The target is the dual-action ribosomal maturation protein DarP from Alteromonadales.

Target sequence: MNQPFNDTEHYDDDDFVSKSQLKREAAALQALGEKLVNLSAGKLAKIPLDDSLADAILLAQKIRNKREGYRRQLQFIGKIMRQLDTAEIEAAVAELEKQHDTQNAFFHQLEKTRDAILSDGDEAIQAFLADYPLADRQKLRQLYRQAQKQQQQNKPPQAARELFKYLREVAQSD

Starting minibinder sequence: MSDFDDVESIARLESQARFIRRLLQIAIEEREDDGGDDEEADIEIEEVEEAYERVLRRIRRRSQ

In silico complex, binder last:
Amino acid sequence: MNQPFNDTEHYDDDDFVSKSQLKREAAALQALGEKLVNLSAGKLAKIPLDDSLADAILLAQKIRNKREGYRRQLQFIGKIMRQLDTAEIEAAVAELEKQHDTQNAFFHQLEKTRDAILSDGDEAIQAFLADYPLADRQKLRQLYRQAQKQQQQNKPPQAARELFKYLREVAQSD
Amino acid sequence: MSDFDDVESIARLESQARFIRRLLQIAIEEREDDGGDDEEADIEIEEVEEAYERVLRRIRRRSQ
């Protein structure tokens, strides 16, 4: 005997889409809350949080190693966030992520510059000075030669590390 | 410029300052727990202090 399955609930597609949309929105807010808990103090200081959300986030950070309590605290943060207008929080997080991506790209570019100086010498130094004319050419050449000598002698690459540090200092001061 | 917008902005900035002050206290306590020799902790404290001072300057400007 086939069960006559009445699908009256299925013809109400607007309710189903709304329930699915609410579930996706709740998951996004819980993910945003978890992201806030994982921010460093310096980054979190830039997020405009009201007192109740701030208290909940700080408790989550304090109990991070308490697996049971931590998971419940993340769910509670998600509940708080569903009751707020989170637009400013979302904008602040997006700006931090943009700055983080820019900083990562910057450090990757410095690594490429260091590697180019180590491989191409004066040609790469000239290219760097075109972008950063206040850099000390003689210091760049000294570090390059010292790094080559250390590499040839199979020594720790101290000069290469100093070269990267100097490139960063010059690029950050401009 | 609306005075209502200025008053609301001050209250929000004061709430943010209270939060940042709590973040600063926690960061200092964590550095002390690590023996006070953690360069990453020092950088973190400086970042929180800079954020705090920025908020305080904004409050001061709007309170004049």

The structures here are computed, not measured, so every effect on binding is a prediction.

Does p.Arg12Leu/p.Ser15Tyr/p.Leu23Phe/p.Val48Phe leave the binder binding better or worse than the reference, here the starting design? Far worse, by prediction. The swaps remove the binder's salt bridge from Arg12 to target Glu88, replace its hydrogen-bonding Ser15 beside target Asp51, and put rings where Leu23 and Val48 meet target Leu44, Ala45 and Ala41. No reliable binding arrangement emerges. Crowding is plausible, but no single swap can be blamed.

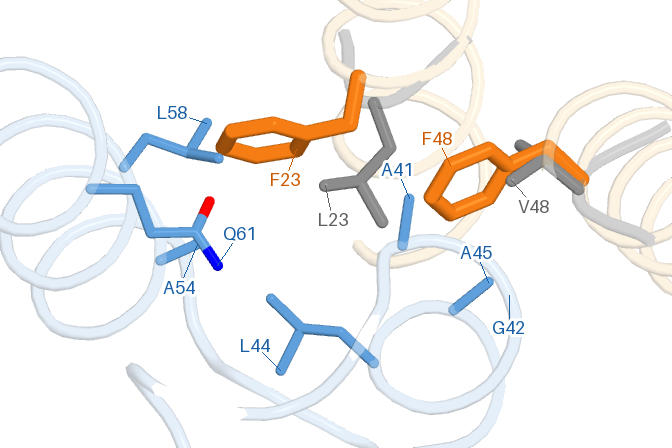
The p.Leu23Phe/p.Val48Phe swaps are overlaid on the reference pose near target Ala41, Leu44 and Ala45, with old side chains gray, new ones orange and target residues blue. These views use one predicted model apiece and draw its polar contacts as dashes; the text follows the consensus of the predictions, so the two can differ.

How does p.Ile20Phe fare: does predicted binding drop? Yes, it drops sharply. Ile20, in the binder's first helix, rests against target Ala45, and with phenylalanine the binder's placement becomes uncertain. The space over that small methyl group may be too tight for a ring.

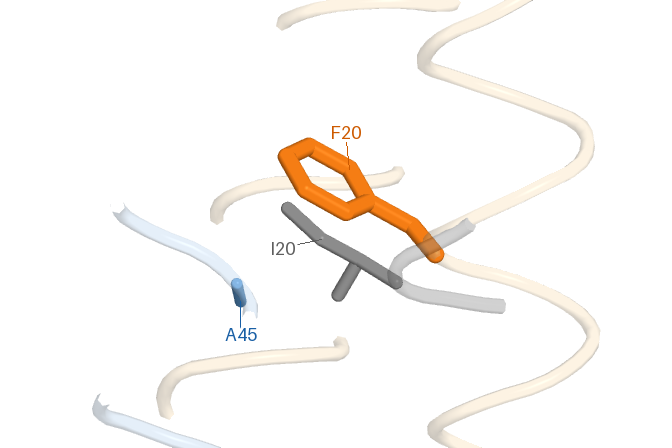
The p.Ile20Phe swap is shown with target Ala45.

Is the binder predicted to bind better with p.Arg18Tyr? No, worse. The binder's Arg18 forms a salt bridge with target Asp51, whereas tyrosine makes no lasting contact. Losing the positive charge opposite that carboxylate probably accounts for the decline.

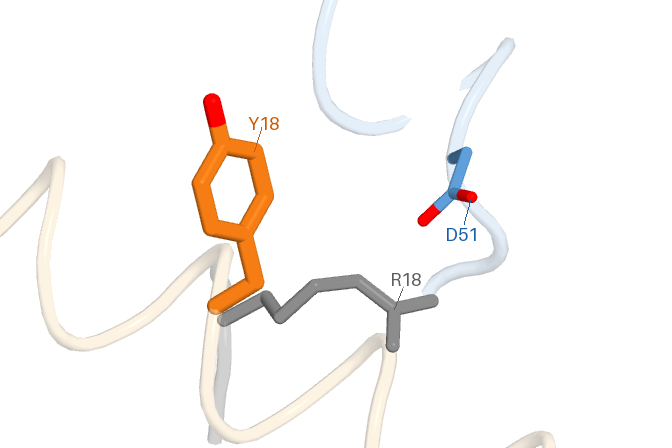
The p.Arg18Tyr swap is shown with target Asp51.

Does p.Phe19Val/p.Leu23Tyr/p.Glu47His/p.Ala51Val undermine what the reference does well? Yes, severely, in the prediction, and the fit becomes uncertain. The binder's Phe19 covers a nonpolar patch of target Leu44, Leu49, Ala54 and Leu58, which valine is probably too short to span. Binder positions 23 and 51 also grow beside target Ala45, and Glu47 changes near target Gly42, so the causes are entangled.

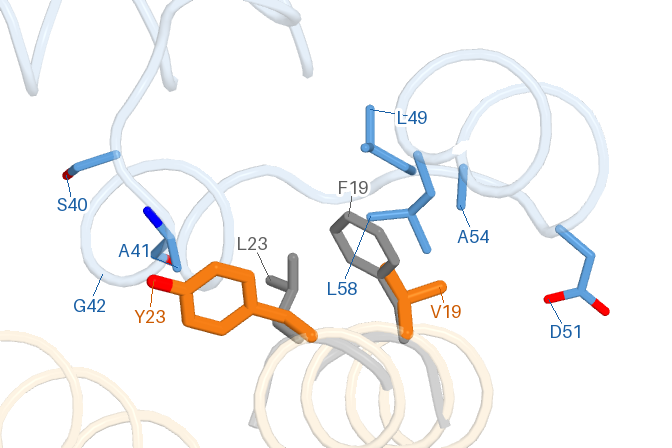
The p.Phe19Val/p.Leu23Tyr swaps are overlaid on the reference pose near target Ala41, Leu49, Ala54 and Leu58.

Is predicted binding better or worse than the reference's with p.Glu44Trp? Worse. Glu44, in the binder's second helix, lies against target Ser40 and Ala41 and hydrogen-bonds to the backbone of Ala41 and Gly42. The variant cannot be placed reliably. A carboxylate suits the exposed backbone NH groups at the start of a helix, and tryptophan likely cannot take over that role.

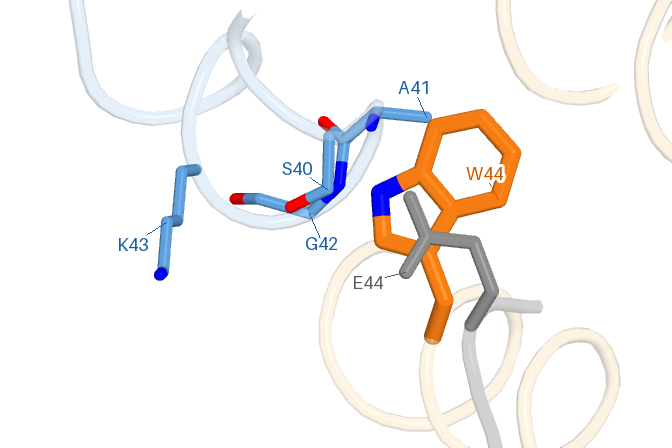
The p.Glu44Trp swap is overlaid on the reference pose near target Ser40, Ala41 and Gly42.

With p.Arg18Ile/p.Leu23Met/p.Glu44Asp/p.Ala51Gly, is binding expected to drop? Yes, steeply, and no dependable complex results. The binder loses the charge facing target Asp51, shortens the acid reaching the target backbone, and alters two side chains lying on target Ala45. Glycine can also destabilize a helix. Any of these could contribute.

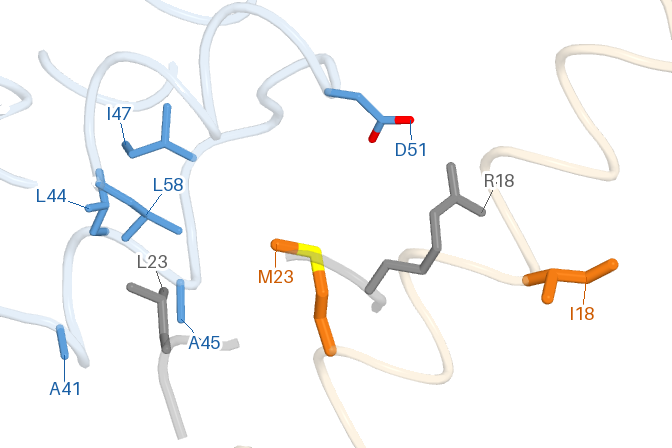
The p.Arg18Ile/p.Leu23Met swaps are overlaid on the reference pose near target Leu44, Ala45 and Asp51.

Does p.Ile20Trp give better modelled binding? No, much worse. As with phenylalanine, the binder's isoleucine contact with target Ala45 gives way to an uncertain pose. Two aromatic swaps with the same result suggest that this position has little room to spare.

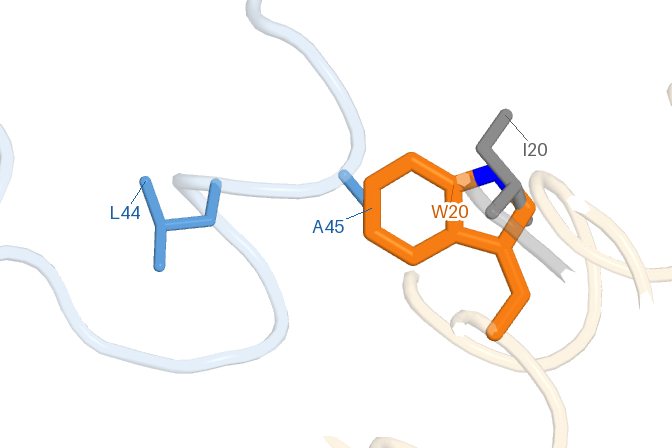
The p.Ile20Trp swap is shown with target Leu44 and Ala45.

Does p.Phe19Trp/p.Arg22Met/p.Leu23Phe/p.Glu47Asp undercut the reference's predicted binding? Yes, heavily. The binder's Arg22 both pairs with target Asp55 and leans on Leu58, and methionine cannot supply the charge. Binder residues 19 and 23 grow against target Leu44, while the acid at 47 shortens. With no trustworthy pose, their effects cannot be separated.

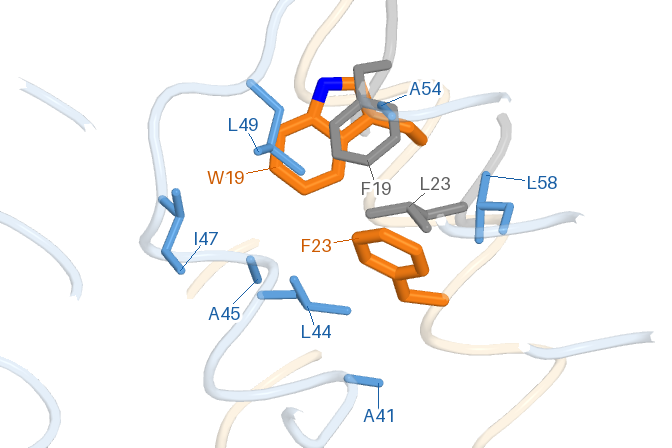
The p.Phe19Trp/p.Leu23Phe swaps are shown with target Leu44, Ala45, Leu49 and Leu58.

Does p.Arg12Tyr leave the binder better or worse off than the reference? Far worse, the model predicts, with no clear docking position. Tyrosine cannot reproduce the salt bridge from the binder's Arg12 to target Glu88. The contacts do not reveal whether the missing charge or the added ring matters more.

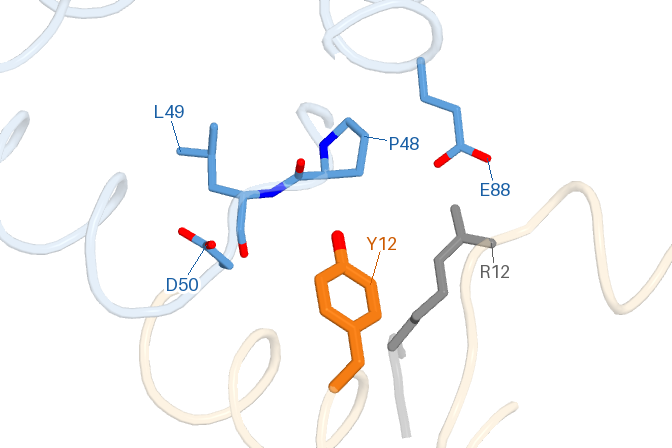
The p.Arg12Tyr swap is shown with target Pro48, Leu49, Asp50 and Glu88.

Does computed binding fall with p.Leu23Ile? Yes, it falls. Isoleucine keeps the binder's contacts with target Leu44 and Ala45 and adds Ala41, but binder Gln16 loses its hydrogen bond to the Ala45 backbone. Branching nearer the backbone may shift the helix enough to cost more than the new contact earns.

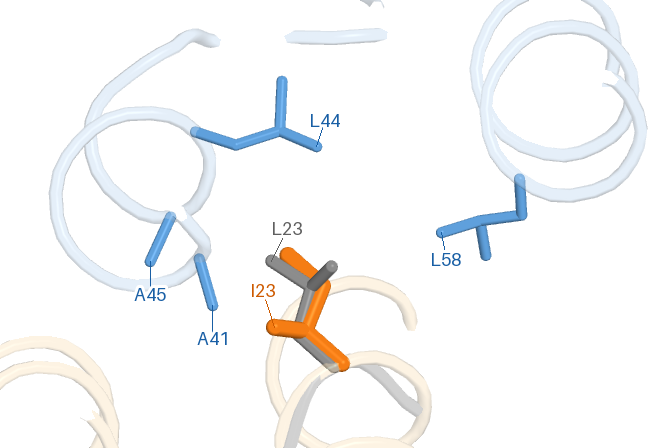
The p.Leu23Ile swap is shown with target Ala41, Leu44 and Ala45.

Is the binder expected to bind better with p.Gln16His? Yes, better. Histidine keeps the hydrogen bond to the backbone of target Ala45, adds one to that of Ile47, and settles against the target's loop residues Ile47 and Pro48. Binder Val48 also gains contact with target Ala45. A compact polar ring seems to suit a loop offering both backbone partners and a proline surface. This variant becomes the reference.

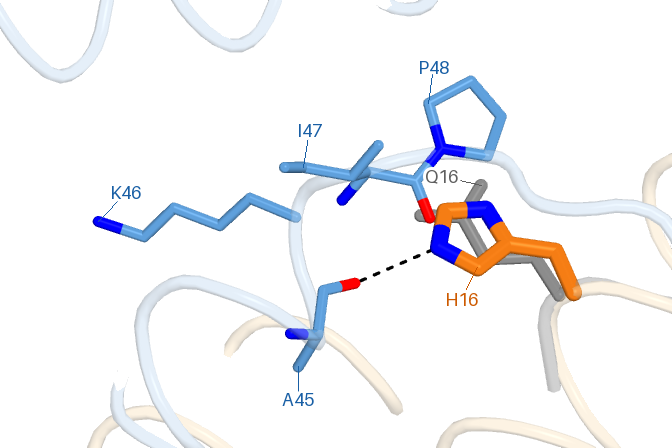
The p.Gln16His swap is shown with target Ala45, Ile47 and Pro48.

Does p.Leu23Ile undermine the new reference? No, it keeps pace in predicted binding. Isoleucine again adds target Ala41 to Leu44 and Ala45, while binder Glu44 stops packing against target Ser40 and Ala41. Gain and loss may cancel, and His16 may tolerate the swap better than Gln16 does. Leu23 stays.

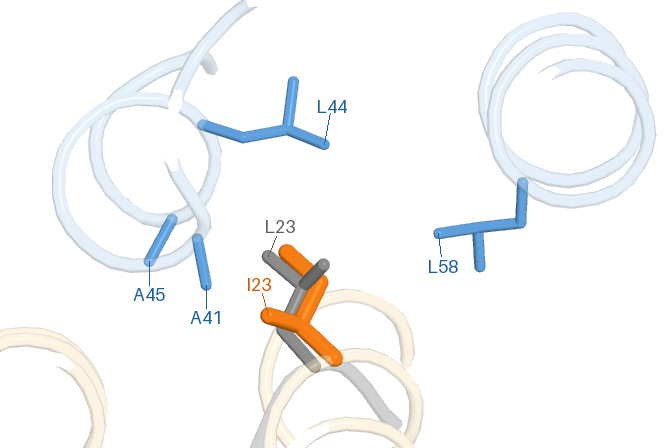
The p.Leu23Ile swap, made alongside binder His16, is shown with target Ala41, Leu44 and Ala45.

Does p.Glu47Leu make for better or worse predicted binding than the reference? Far worse, and the binding mode becomes uncertain. The binder's Glu47 only grazes target Gly42 and Lys43, so direct contacts hardly explain the size of the loss. Its negative charge may be useful near the lysine.

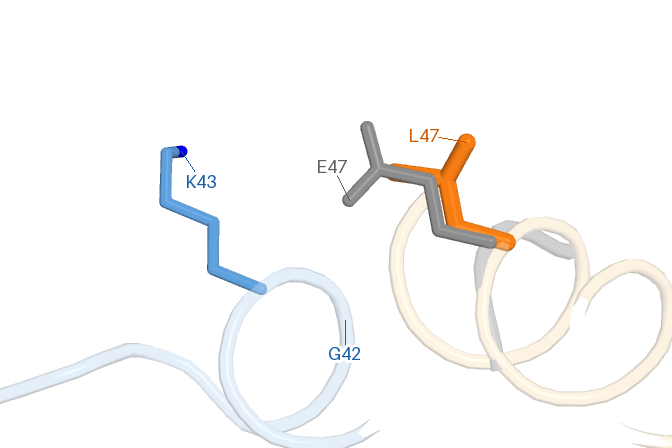
The p.Glu47Leu swap is overlaid on the reference pose near target Gly42 and Lys43.

What of p.Arg18Lys/p.Ile26Phe/p.Glu44Ile/p.Glu47Lys: does predicted binding drop? Yes, by a wide margin, leaving no credible pose. Isoleucine cannot make binder Glu44's hydrogen bonds to the target backbone, and binder Lys47 may repel target Lys43. The swaps facing target Asp51 and Leu58 could add to the loss, though none is isolated.

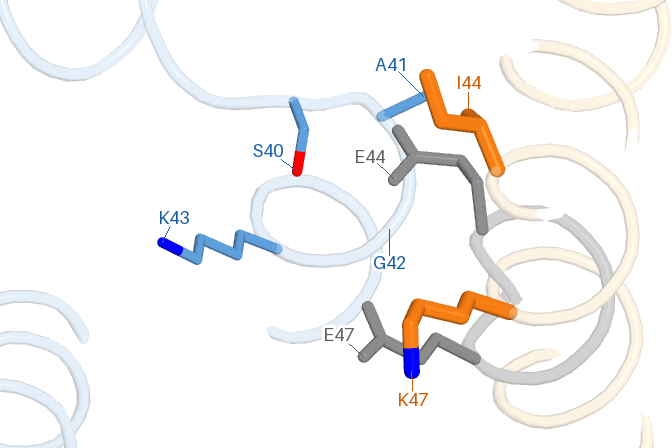
The p.Glu44Ile/p.Glu47Lys swaps are shown with target Ser40, Ala41, Gly42 and Lys43.

Does the binder bind better with p.His16Met/p.Phe19Tyr/p.Arg22His/p.Glu47Asn? No, the prediction is much worse, and its placement is unresolved. Methionine lacks binder His16's hydrogen bonding to the target backbone, tyrosine brings a hydroxyl to the nonpolar patch, and histidine is a short, mostly neutral partner for target Asp55. The charge near target Lys43 goes too. Each is a possible cause.

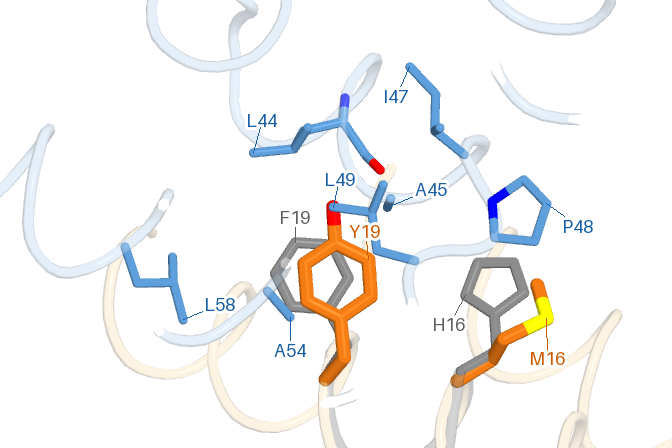
The p.His16Met/p.Phe19Tyr swaps are overlaid on the reference pose near target Leu44, Ile47, Pro48 and Leu49.

Does p.Ser15His/p.Arg18Asn/p.Phe19Val/p.Ile20Leu erode the reference's modelled binding? Yes, greatly. The binder's Ser15 and Arg18, both partners of target Asp51, are replaced, the ring over the nonpolar patch disappears, and the side chain on target Ala45 changes shape. No convincing arrangement remains, perhaps because polar and nonpolar anchors are disturbed together.

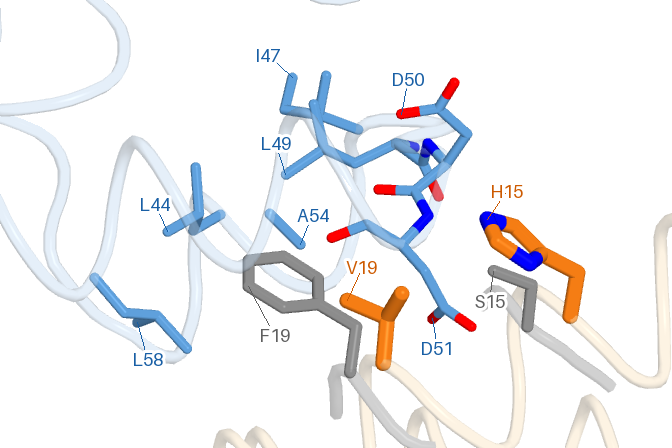
The p.Ser15His/p.Phe19Val swaps are shown with target Leu44, Leu49, Asp51 and Leu58.

Is p.His16Trp/p.Arg18His/p.Leu23Ile/p.Ala51Met better or worse than the reference? Far worse in predicted binding. Binder Trp16 keeps histidine's contacts and, like Met51, also reaches target Lys46, while Ile23 trades target Ala45 for Ala41. But binder His18 merely brushes target Asp51, and Ser15 loses its hydrogen bond there. The added packing apparently fails to offset these losses.

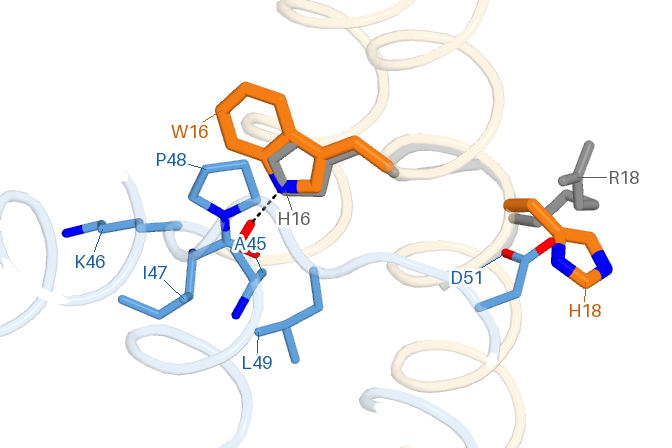
The p.His16Trp/p.Arg18His swaps are shown with target Lys46, Ile47, Pro48 and Asp51.

Does predicted binding drop with p.Arg12Lys/p.Glu14Gln/p.Ser15Ala/p.Ala51Ser? No, it climbs. The binder's Arg12 has no steady partner in this reference, and lysine just reaches target Glu88. Binder Ala15 gives up the hydrogen bond to target Asp51 and lightly touches Leu49, Asp50 and Asp51. Binder Ser51 stays on target Ala45, and position 14 remains without contacts.

These contacts do not explain the gain. Alanine may steady the helix, and shedding a negative charge may help near an acidic loop, but no swap earns individual credit. All four pass into the reference.

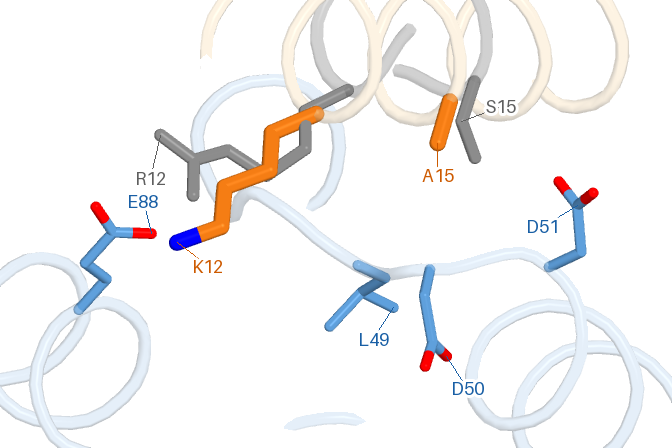
The p.Arg12Lys/p.Ser15Ala swaps are shown with target Leu49, Asp50, Asp51 and Glu88.

Does p.Arg62Thr improve predicted binding? No, it is about the same. Near the end of the binder's second helix, neither arginine nor threonine keeps any contact with the target, which fits the neutral result. Arg62 stays.

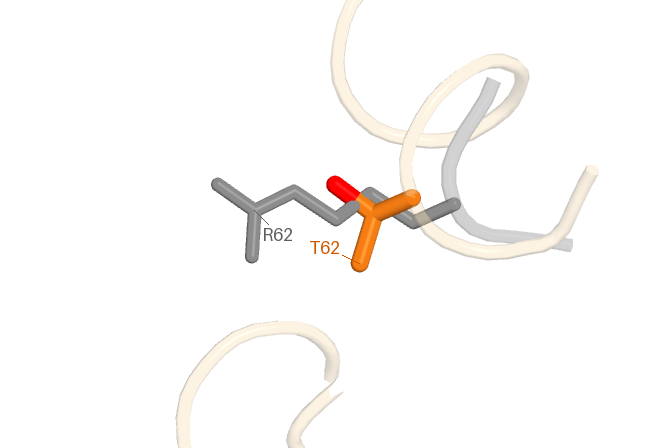
The p.Arg62Thr swap is shown with no target residue close enough to draw.

The best design overall carries p.Arg12Lys/p.Glu14Gln/p.Ser15Ala/p.Gln16His/p.Ala51Ser. It is predicted to bind far better than the starting design, with a confidently modelled interface.

Final sequence: MSDFDDVESIAKLQAHARFIRRLLQIAIEEREDDGGDDEEADIEIEEVEESYERVLRRIRRRSQ

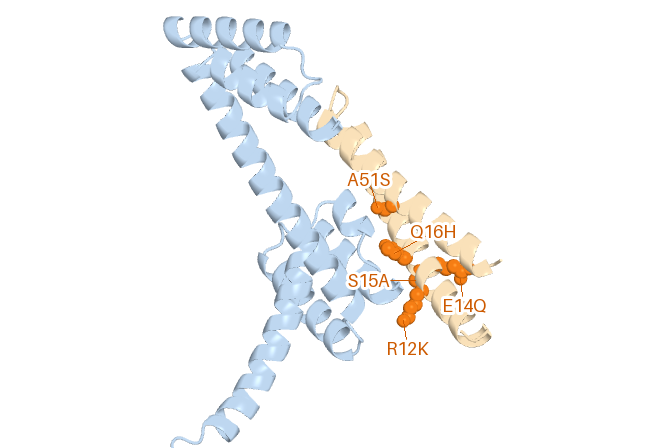
The whole final complex has the target in pale blue, the binder in pale orange and side chains that differ from the start as orange spheres.

What does this target want from a binder? The predictions favor a close nonpolar fit edged with polar anchors. Binder Phe19 covers target Leu44, Leu49, Ala54 and Leu58, flanked by aliphatic Leu23 and Ile26. Binder Ile20, Val48 and a small residue at 51 gather around target Ala45. Histidine at binder position 16, the only swap to help on its own, engages the target's backbone and Pro48.

They also favor keeping binder Arg18 and Arg22 opposite target Asp51 and Asp55, Glu44 at the backbone of target Ala41 and Gly42, and Glu47 near target Lys43. The hydrogen bond from binder Ser15 appears dispensable. The evidence for positions 19, 22, 26, 48 and 51 rests on contacts and combined swaps, so it is less firm. The clearest things to avoid are aromatic rings at binder position 20 and the uncharged, bulky or greasy replacements tried at 12, 18, 44 and 47.